# Substitutions in a nanobody against a Pseudomonadota replication protein

The target, a replication protein from Pseudomonadota: MRDYAKVSPRFWLGETGRELRKAGAEAQVVAFYLMTSPHANMLGLYYLPVLYLAHETGLGLEGASKGLKRAVEAGFCSYDHDAEMVWVHEMAAWQVGETLKPGDNRCAGVRNEYASLPENAFLSAFYDRYKTDFHLDVEAE

The starting nanobody, numbered sequentially along its chain: QVQLQESGGGLVQPGGSLRLSCAASGTTVSINPMGWYRQAPGKERELVASIEATGLKFYAESVEGRFTISRDNVKNTLYLQMNSLKPEDTAMYYCRDLVRKSWGQGTQVTVSS

Co-folded model of the target and the binder:
Amino acid sequence: MRDYAKVSPRFWLGETGRELRKAGAEAQVVAFYLMTSPHANMLGLYYLPVLYLAHETGLGLEGASKGLKRAVEAGFCSYDHDAEMVWVHEMAAWQVGETLKPGDNRCAGVRNEYASLPENAFLSAFYDRYKTDFHLDVEAE
Amino acid sequence: QVQLQESGGGLVQPGGSLRLSCAASGTTVSINPMGWYRQAPGKERELVASIEATGLKFYAESVEGRFTISRDNVKNTLYLQMNSLKPEDTAMYYCRDLVRKSWGQGTQVTVSS
């Protein structure tokens, strides 16, 4: 479990923050939880049953389901109900960096984390979004 | 680099139909969450419909039952079928890649008698 997660104050001022504000308080609680969840990883693509979300936010199942649906509609995240996986689209950029040099030691860590992910609907989209920034197609020497 | 090109807008009478198309390059419509947005004069841009990688679809309440989002994975194209059009549907319609937050140039839909 991470000791803390990075959340920029500018989150509230950007396009995503404005979209979540329009989506309502439950969506904002869900989004903040997803960025700071003890179940999260550096990629922002992780196993999270809706029941965990419901319990740990205190929203209950109905409130958590509503908040999650609204966060998805706001473009903050995607959720795979069969795999019970959430993807916070920009979280890898926030936690790791916008781009890494090819020789950056963090590239191997990102590749290893990605390779360890359970099967889910977002693996191809994550790879496509971050392949160049994190050099996912390069083997470690 | 993502390029999204909308087409199919135009002038139509109330109750009519239009089909919008969004030809995509630099992103793959079949694996990325994609959406249609609209902006009427003097209003904020709003989500109309979206489709997730899983195939799950979302619609704004104002268009549910009248609009259908779909995609053609071979042509890498996103569609919006708009039926039973109302004057309130008059807006510039935009295609969006929801992961990259990329926008197309827009296509105008005008519904007037």
């Amino acid at each position: 479990m991470r000791d803390y997660a990075k959340v920029s104050p500018r989150f509230w001022l950007g396009e995503t923050g404005r979209e979540l504000r329009k989506a309502g308080a439950e969506a904002q609680v869900v989004a903040f939880y997803l960025m700071t969840s003890p179940h999260a990883n550096m990629l922002g693509l992780y196993y999270l049953p809706v029941l965990y979300l419901a319990h740990e936010t205190g929203l209950g199942l109905e409130g958590a389901s509503k908040g999650l649906k609204r966060a998805v509609e706001a473009g903050f995240c995607s959720y795979d109900h069969d795999a019970e996986m959430v993807w916070v689209h920009e979280m890898a950029a926030w936690q790791v960096g916008e781009t890494l040099k090819p020789g950056d030691n963090r590239c191997a860590g990102v590749r290893n984390e990605y390779a360890s992910l359970p099967e889910n609907a977002f693996l191809s989209a994550f790879y496509d979004r971050y392949k160049t920034d994190f050099h996912l197609d390069v083997e470690a020497e | 680099q993502v390029q999204l090109q909308e087409s199919g807008g135009g002038l139509v009478q109330p109750g009519g139909s239009l089909r919008l198309s969004c030809a995509a390059s630099g992103t793959t419509v079949s694996i990325n969450p994609m959406g249609w947005y609209r902006q009427a004069p003097g209003k904020e841009r709003e989500l109309v419909a979206s489709i997730e990688a899983t195939g799950l679809k979302f619609y704004a309440e104002s268009v549910e039952g009248r609009f259908t989002i779909s995609r053609d994975n071979v042509k890498n194209t996103l569609y919006l079928q708009m039926n039973s059009l109302k004057p309130e549907d008059t807006a510039m319609y935009y295609c969006r890649d929801l992961v990259r937050k990329s926008w197309g140039q827009g296509t105008q839909v005008t519904v007037s008698s």

All structures and effects described here come from computation, and none has been measured in an experiment.

## CDR2 and CDR3 at the target's strands

The first variant changes the binder's Glu52 to Tyr, and it comes out far behind the starting design in the prediction. Glu52, in CDR2, lies against the target's Val72 and Ser78 and hydrogen bonds to that serine. With tyrosine, the nanobody cannot be placed reliably on the target, so there are no new contacts to compare. The rigid ring may be too bulky for this spot.

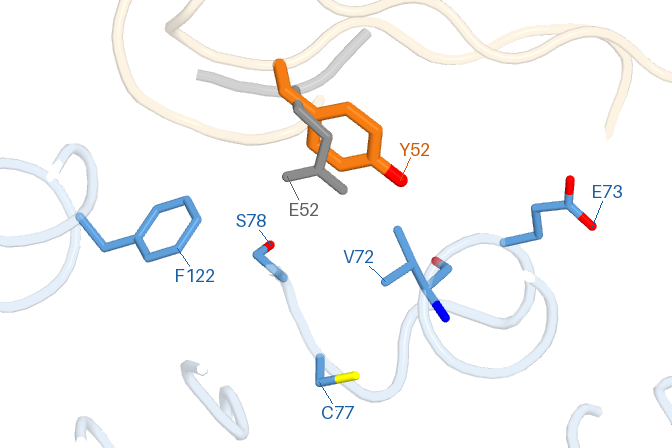
Glu52 to Tyr, overlaid on the earlier pose near Val72, Ser78 and Phe122, with the old side chain in gray, the new one in orange and target residues in blue. Throughout, dashed lines are the polar contacts of just the one model drawn; the description keeps to bonds found in a majority of the models.

In CDR3, Val99 to Tyr is computed to be strongly unfavorable. The valine nestles against the target's Trp87, His89 and Arg129, and the variant has no dependable binding mode. A small branched side chain plausibly fits among these large residues where an aromatic one cannot.

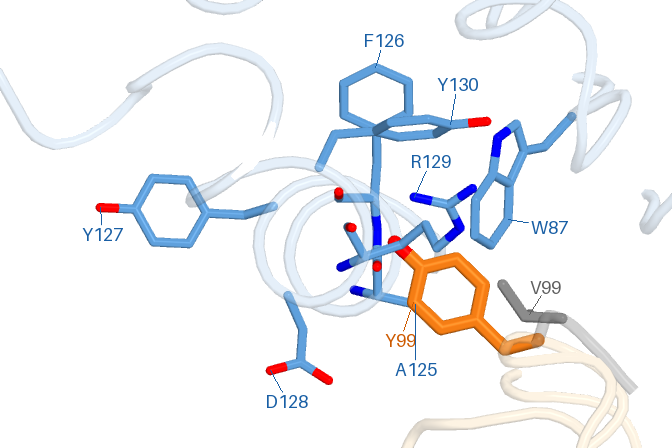
Val99 to Tyr, superimposed on the earlier pose, with target residues including Trp87 and Arg129.

Val99 to Thr also comes out far behind. Threonine keeps all three target neighbors and adds a backbone hydrogen bond to Arg129. Some contacts appear elsewhere, but the binder loses two salt bridges, from its Glu44 to the target's Lys22 and from its Arg96 to the target's Glu15. Since threonine has nearly the shape of valine, the two variants together suggest that this site needs a side chain that is both compact and nonpolar.

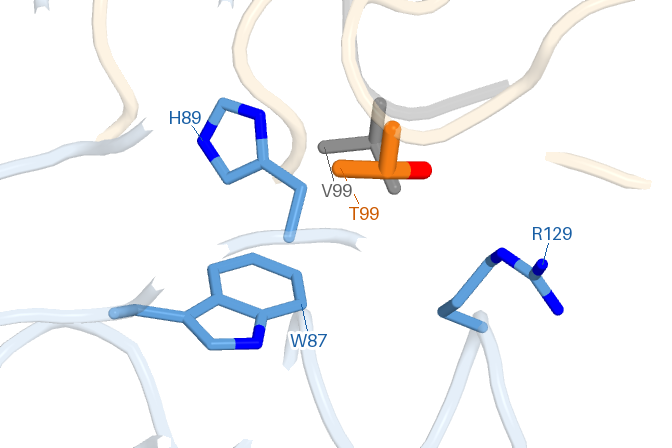
Val99 to Thr beside the target's Trp87, His89 and Arg129.

## Around the target's Asp128

Changing Asn32 to Ser in CDR1 is computed to be unfavorable. The asparagine only grazes the target's Ala125 and Asp128, and the shorter serine keeps just a faint contact with Asp128. Shortening the side chain may draw it further from the target helix, although such slight contacts explain little. The starting design remains the current lead.

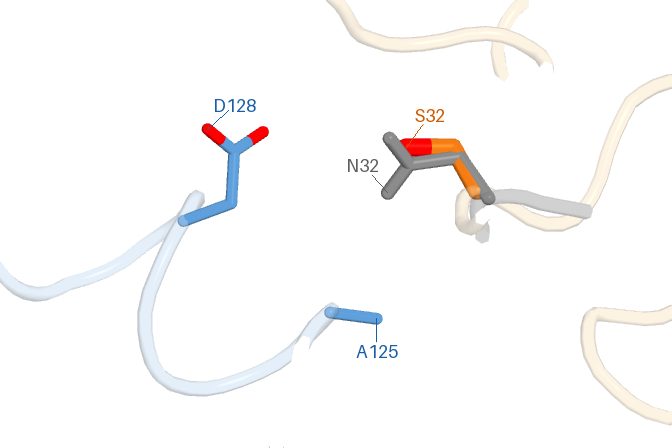
Asn32 to Ser near the target's Ala125 and Asp128.

Arg100 to Glu leaves the variant far behind in the prediction. This CDR3 arginine forms a salt bridge with the target's Asp128, hydrogen bonds to its backbone and rests against Arg129. The glutamate variant yields no trustworthy complex. Reversing the charge would remove the salt bridge and set two carboxylates side by side, a likely source of repulsion.

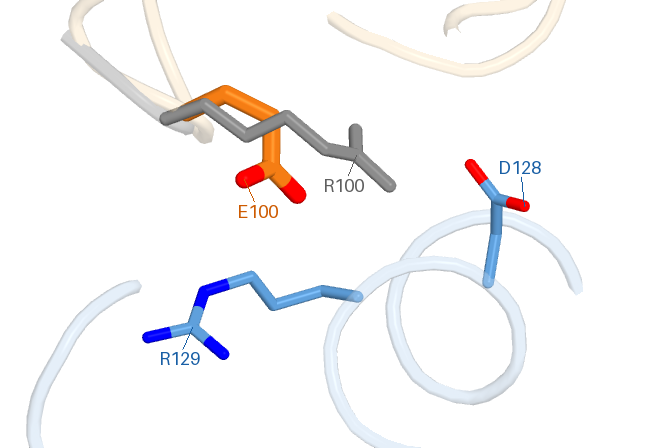
Arg100 to Glu, overlaid on the earlier pose at the target's Asp128 and Arg129.

## Around the target's Val72

With Glu52 to Asp, the design comes out behind the current lead. Aspartate keeps the charge but is one methylene shorter. It loses the contacts with the target's Val72 and Ser78, including the hydrogen bond, and merely brushes Tyr79. The binder's Phe58 also parts from Val72, so reach appears to matter at position 52.

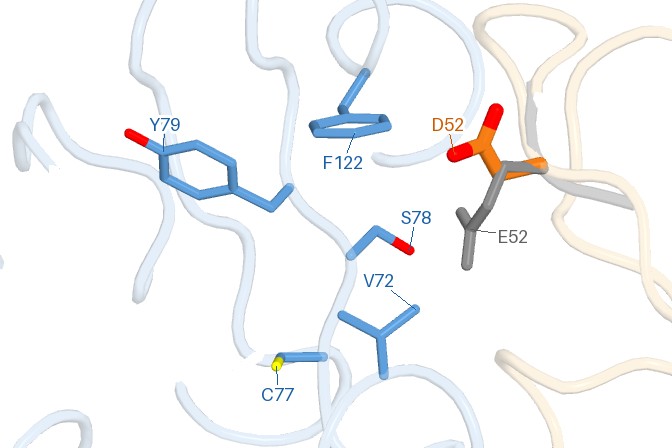
Asp in place of Glu52, with the target's Val72, Ser78 and Tyr79.

Glu52 to Gln comes out about level, and the current lead stays. Glutamine still meets the target's Val72 but no longer engages Ser78. New contacts may compensate, among them the binder's Thr54 against the target's Phe122 and a salt bridge from the binder's Arg96 to the target's Glu19. Taken with tyrosine and aspartate, this suggests that a flexible side chain of glutamate's length matters more than its charge.

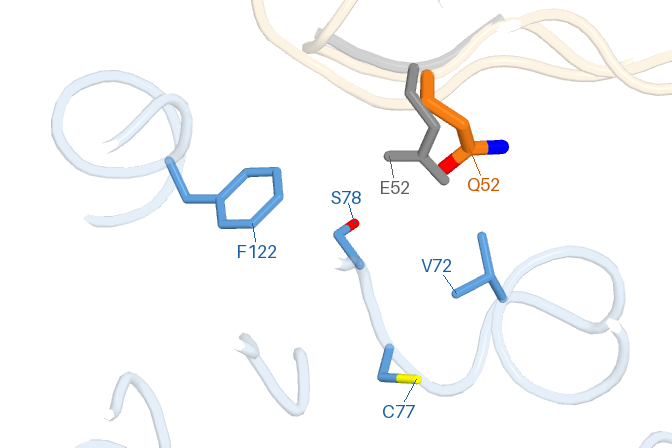
Glu52 to Gln next to the target's Val72 and Ser78.

Leu98 to Lys, in CDR3, is computed to be favorable. Leucine makes only glancing contact with the target's Gly75 and His89, whereas lysine hydrogen bonds to the backbone of Val72 and Glu73. These residues lie at the end of a helix, where exposed carbonyl oxygens are natural partners for an ammonium group, and this probably explains the gain. The binder's Thr54 also meets the target's Phe122, and its Lys101 gains a hydrogen bond to the target's Thr16, while its Glu52 sits less closely against Ser78. The variant with Lys98 becomes the current lead.

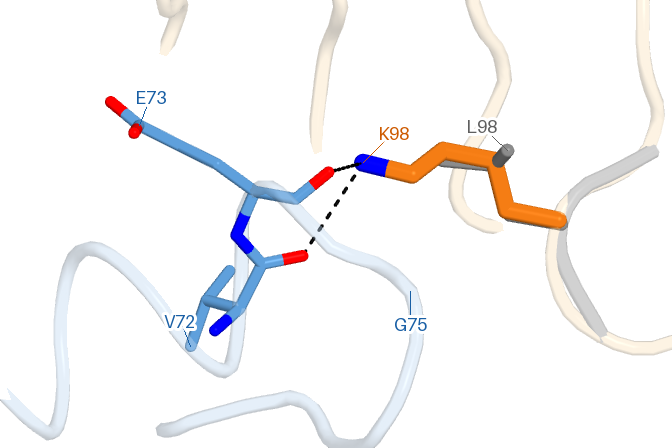
Leu98 to Lys alongside the target's Val72, Glu73 and Gly75.

## The target's surface from Ala121 to Arg129

Ala53 to Leu puts the variant far behind the new lead. The methyl group of this CDR2 alanine rests on the target's Phe122. Leucine keeps that contact and adds Ala121, but the binder's Thr54 loses Phe122, its Leu47 loses Glu73 and its Lys101 loses the bond to Thr16. The larger side chain seems to gain local contact by displacing other parts of the binder.

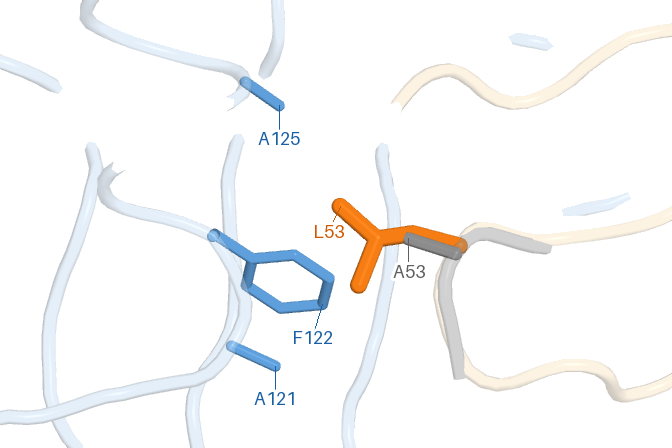
Ala53 to Leu with the target's Ala121, Phe122 and Ala125.

The substitution Ala53 to His is computed to be highly unfavorable as well. Histidine touches the target's Phe122, as alanine does, but both flanking binder residues lose contacts: Glu52 with Val72, and Thr54 with Asp80 and Phe122. The ring may prevent CDR2 from settling close to the target.

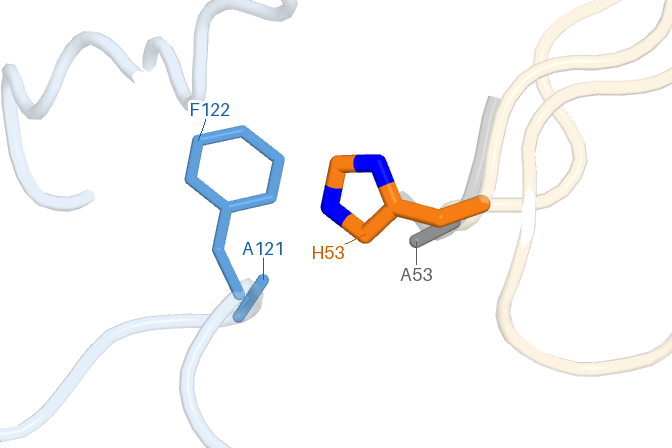
Ala53 to His near the target's Ala121 and Phe122.

Asn32 to Tyr comes out ahead in the prediction. Where asparagine hardly reaches the target, tyrosine lies along Ala125, Asp128 and Arg129. It hydrogen bonds to Asp128 and to the backbone of Ala125 and Arg129. A broad ring tipped with a hydroxyl appears well suited to filling this space while meeting its polar groups. The binder's Lys101 gives up a hydrogen bond to the backbone of the target's Gly75. The current lead now carries both Tyr32 and Lys98.

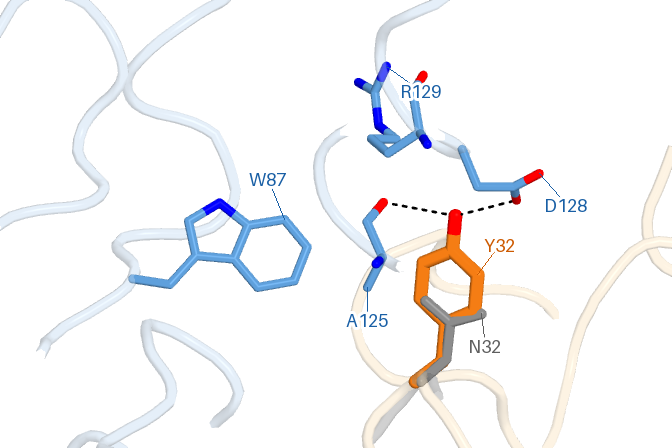
Asn32 to Tyr with the target's Trp87, Ala125, Asp128 and Arg129.

On this lead, Ala53 to Ile comes out far behind. Isoleucine reaches the target's Trp87 and Ala121 as well as Phe122. However, the binder's Ile31 loses Ser124, and two hydrogen bonds disappear, from its Tyr32 to the Ala125 backbone and from its Glu52 to Ser78. Leucine, histidine and isoleucine all disrupt neighboring contacts, which points to a space with little room beyond a methyl group.

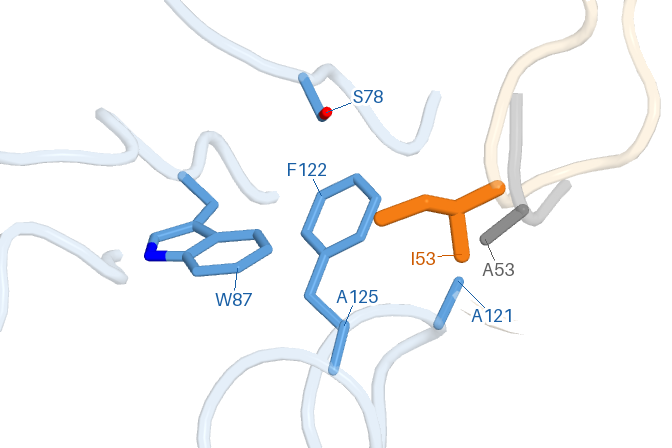
Ala53 to Ile among the target's Trp87, Ala121 and Phe122.

Replacing Tyr32 with Lys is computed to be strongly unfavorable. Lysine forms a salt bridge with the target's Asp128 but gives up the ring's contacts with Ala125 and Arg129. Meanwhile, the binder's Arg100 loses its own salt bridge to Asp128 and sits close to the like-charged Arg129 of the target. The two positive binder residues may be competing for one aspartate. Like asparagine and serine, lysine lacks the broad surface that tyrosine offers here.

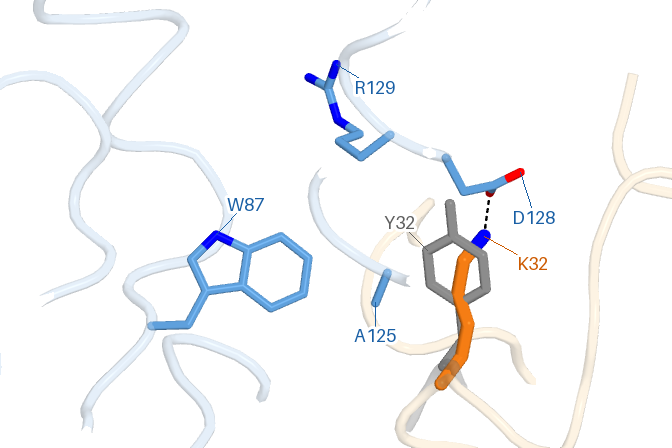
Tyr32 to Lys facing the target's Ala125, Asp128 and Arg129.

## Positions along CDR1 and CDR2

Pro33 to Glu comes out far behind in the prediction. This CDR1 proline only skims the target's Ser78 and His89, yet without it the nanobody finds no well-defined position on the target. The contacts do not explain so large an effect. Proline may hold the loop in shape, or a charge may be poorly accommodated here.

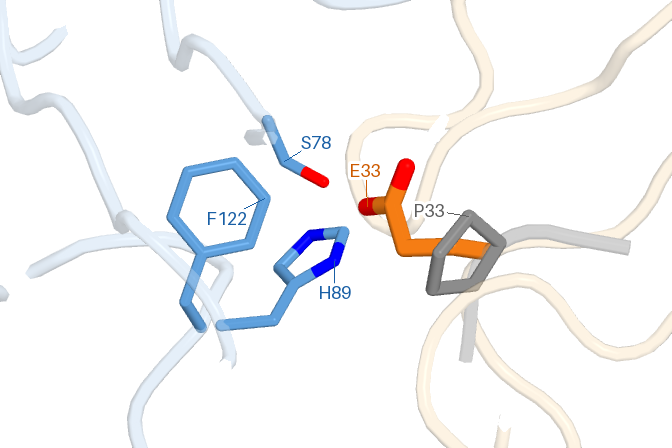
Pro33 to Glu near the target's Ser78, His89 and Phe122.

Ile31 to Tyr, also in CDR1, is computed to be unfavorable. Both side chains lie against the target's Ser124 and Ala125, so the ring brings no new partner of its own. The binder's Tyr32 gains contact with the target's Trp87, but its Lys98 loses the hydrogen bond to Val72 and its Leu47 leaves Glu73. The added bulk may shift the binder enough to loosen the other side of the interface.

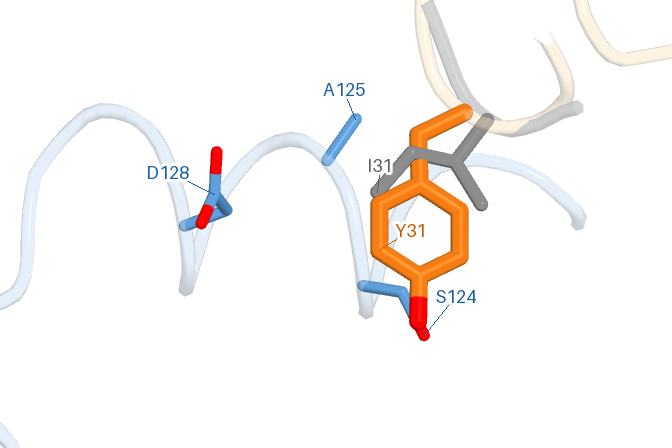
Ile31 to Tyr beside the target's Ser124, Ala125 and Asp128.

The variant with Thr54 to Ser comes out behind the current lead. In CDR2, threonine leans on the target's Asp80 and Phe122, while serine keeps no consistent contact with the target. The two differ by one methyl group, which probably supplies the surface needed to meet these residues.

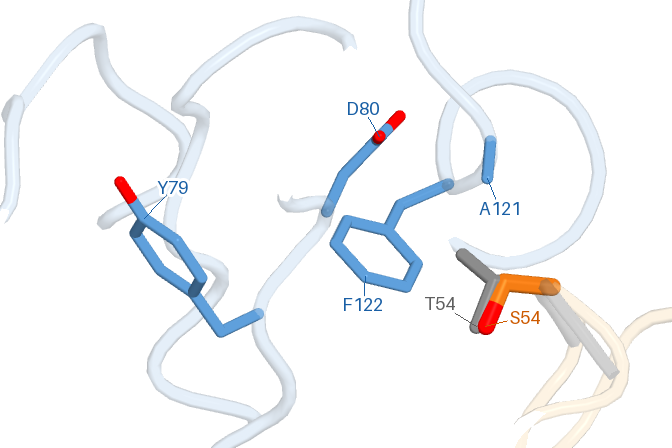
Thr54 to Ser with target residues including Asp80 and Phe122.

Phe58 to Tyr is computed to be roughly neutral, and the lead keeps phenylalanine. Either ring at this CDR2 position covers the target's Lys69, Val72 and Glu73. The added hydroxyl forms no new interaction, which suggests that the ring does the work.

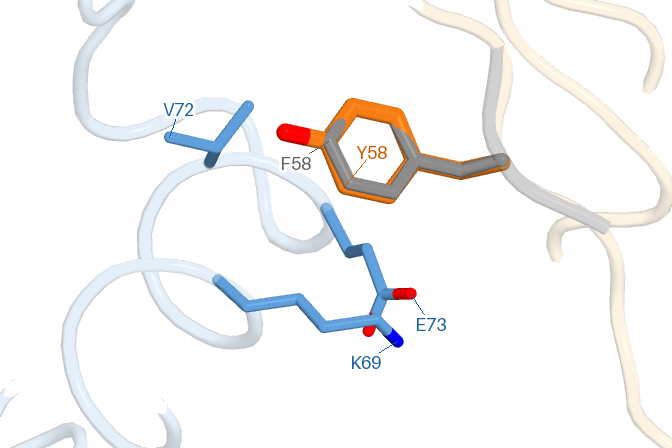
Phe58 to Tyr against the target's Lys69, Val72 and Glu73.

## What the target asks of a binder

The best design overall carries Asn32 to Tyr and Leu98 to Lys. It comes out far ahead of the starting nanobody in the prediction, and its interface is modelled with confidence.

Its sequence: QVQLQESGGGLVQPGGSLRLSCAASGTTVSIYPMGWYRQAPGKERELVASIEATGLKFYAESVEGRFTISRDNVKNTLYLQMNSLKPEDTAMYYCRDKVRKSWGQGTQVTVSS

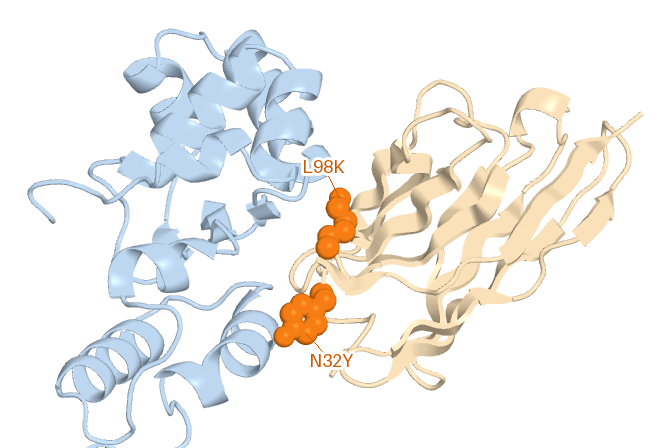
The final complex, with the target in pale blue, the binder in pale orange and the side chains that differ from the start as orange spheres.

The predictions favor a binder that engages two helical patches of the target. At Ala125, Asp128 and Arg129, they favor a hydrogen-bonding aromatic residue, the binder's Tyr32, together with its Arg100 as the positive partner for Asp128. At Val72 and Glu73, they favor a long hydrogen-bond donor, the binder's Lys98, to reach the backbone, and Phe or Tyr at position 58 to cover the helix. Both gains arise where a residue that scarcely meets the target gives way to one that can reach it and form hydrogen bonds.

Between these patches, the predictions favor a close fit. The binder's Val99 gives a compact nonpolar contact with the target's Trp87 and His89, and its Ala53 and Thr54 suit the target's Phe122. Binder position 52 accepts Glu or Gln, and Ile31 and Pro33 are best retained. The modelled salt bridges from the binder's Glu44 and Arg96 to the target's Lys22 and Glu15 persist in the final design, though neither binder position is tested directly.

The predictions disfavor added bulk at binder positions 31, 52, 53 and 99, shorter side chains at 32, 52 and 54, and a hydroxyl at 99. They also disfavor glutamate at 33 or 100 and a second positive charge competing for the target's Asp128. An added contact is of little use when it costs the binder those it already makes.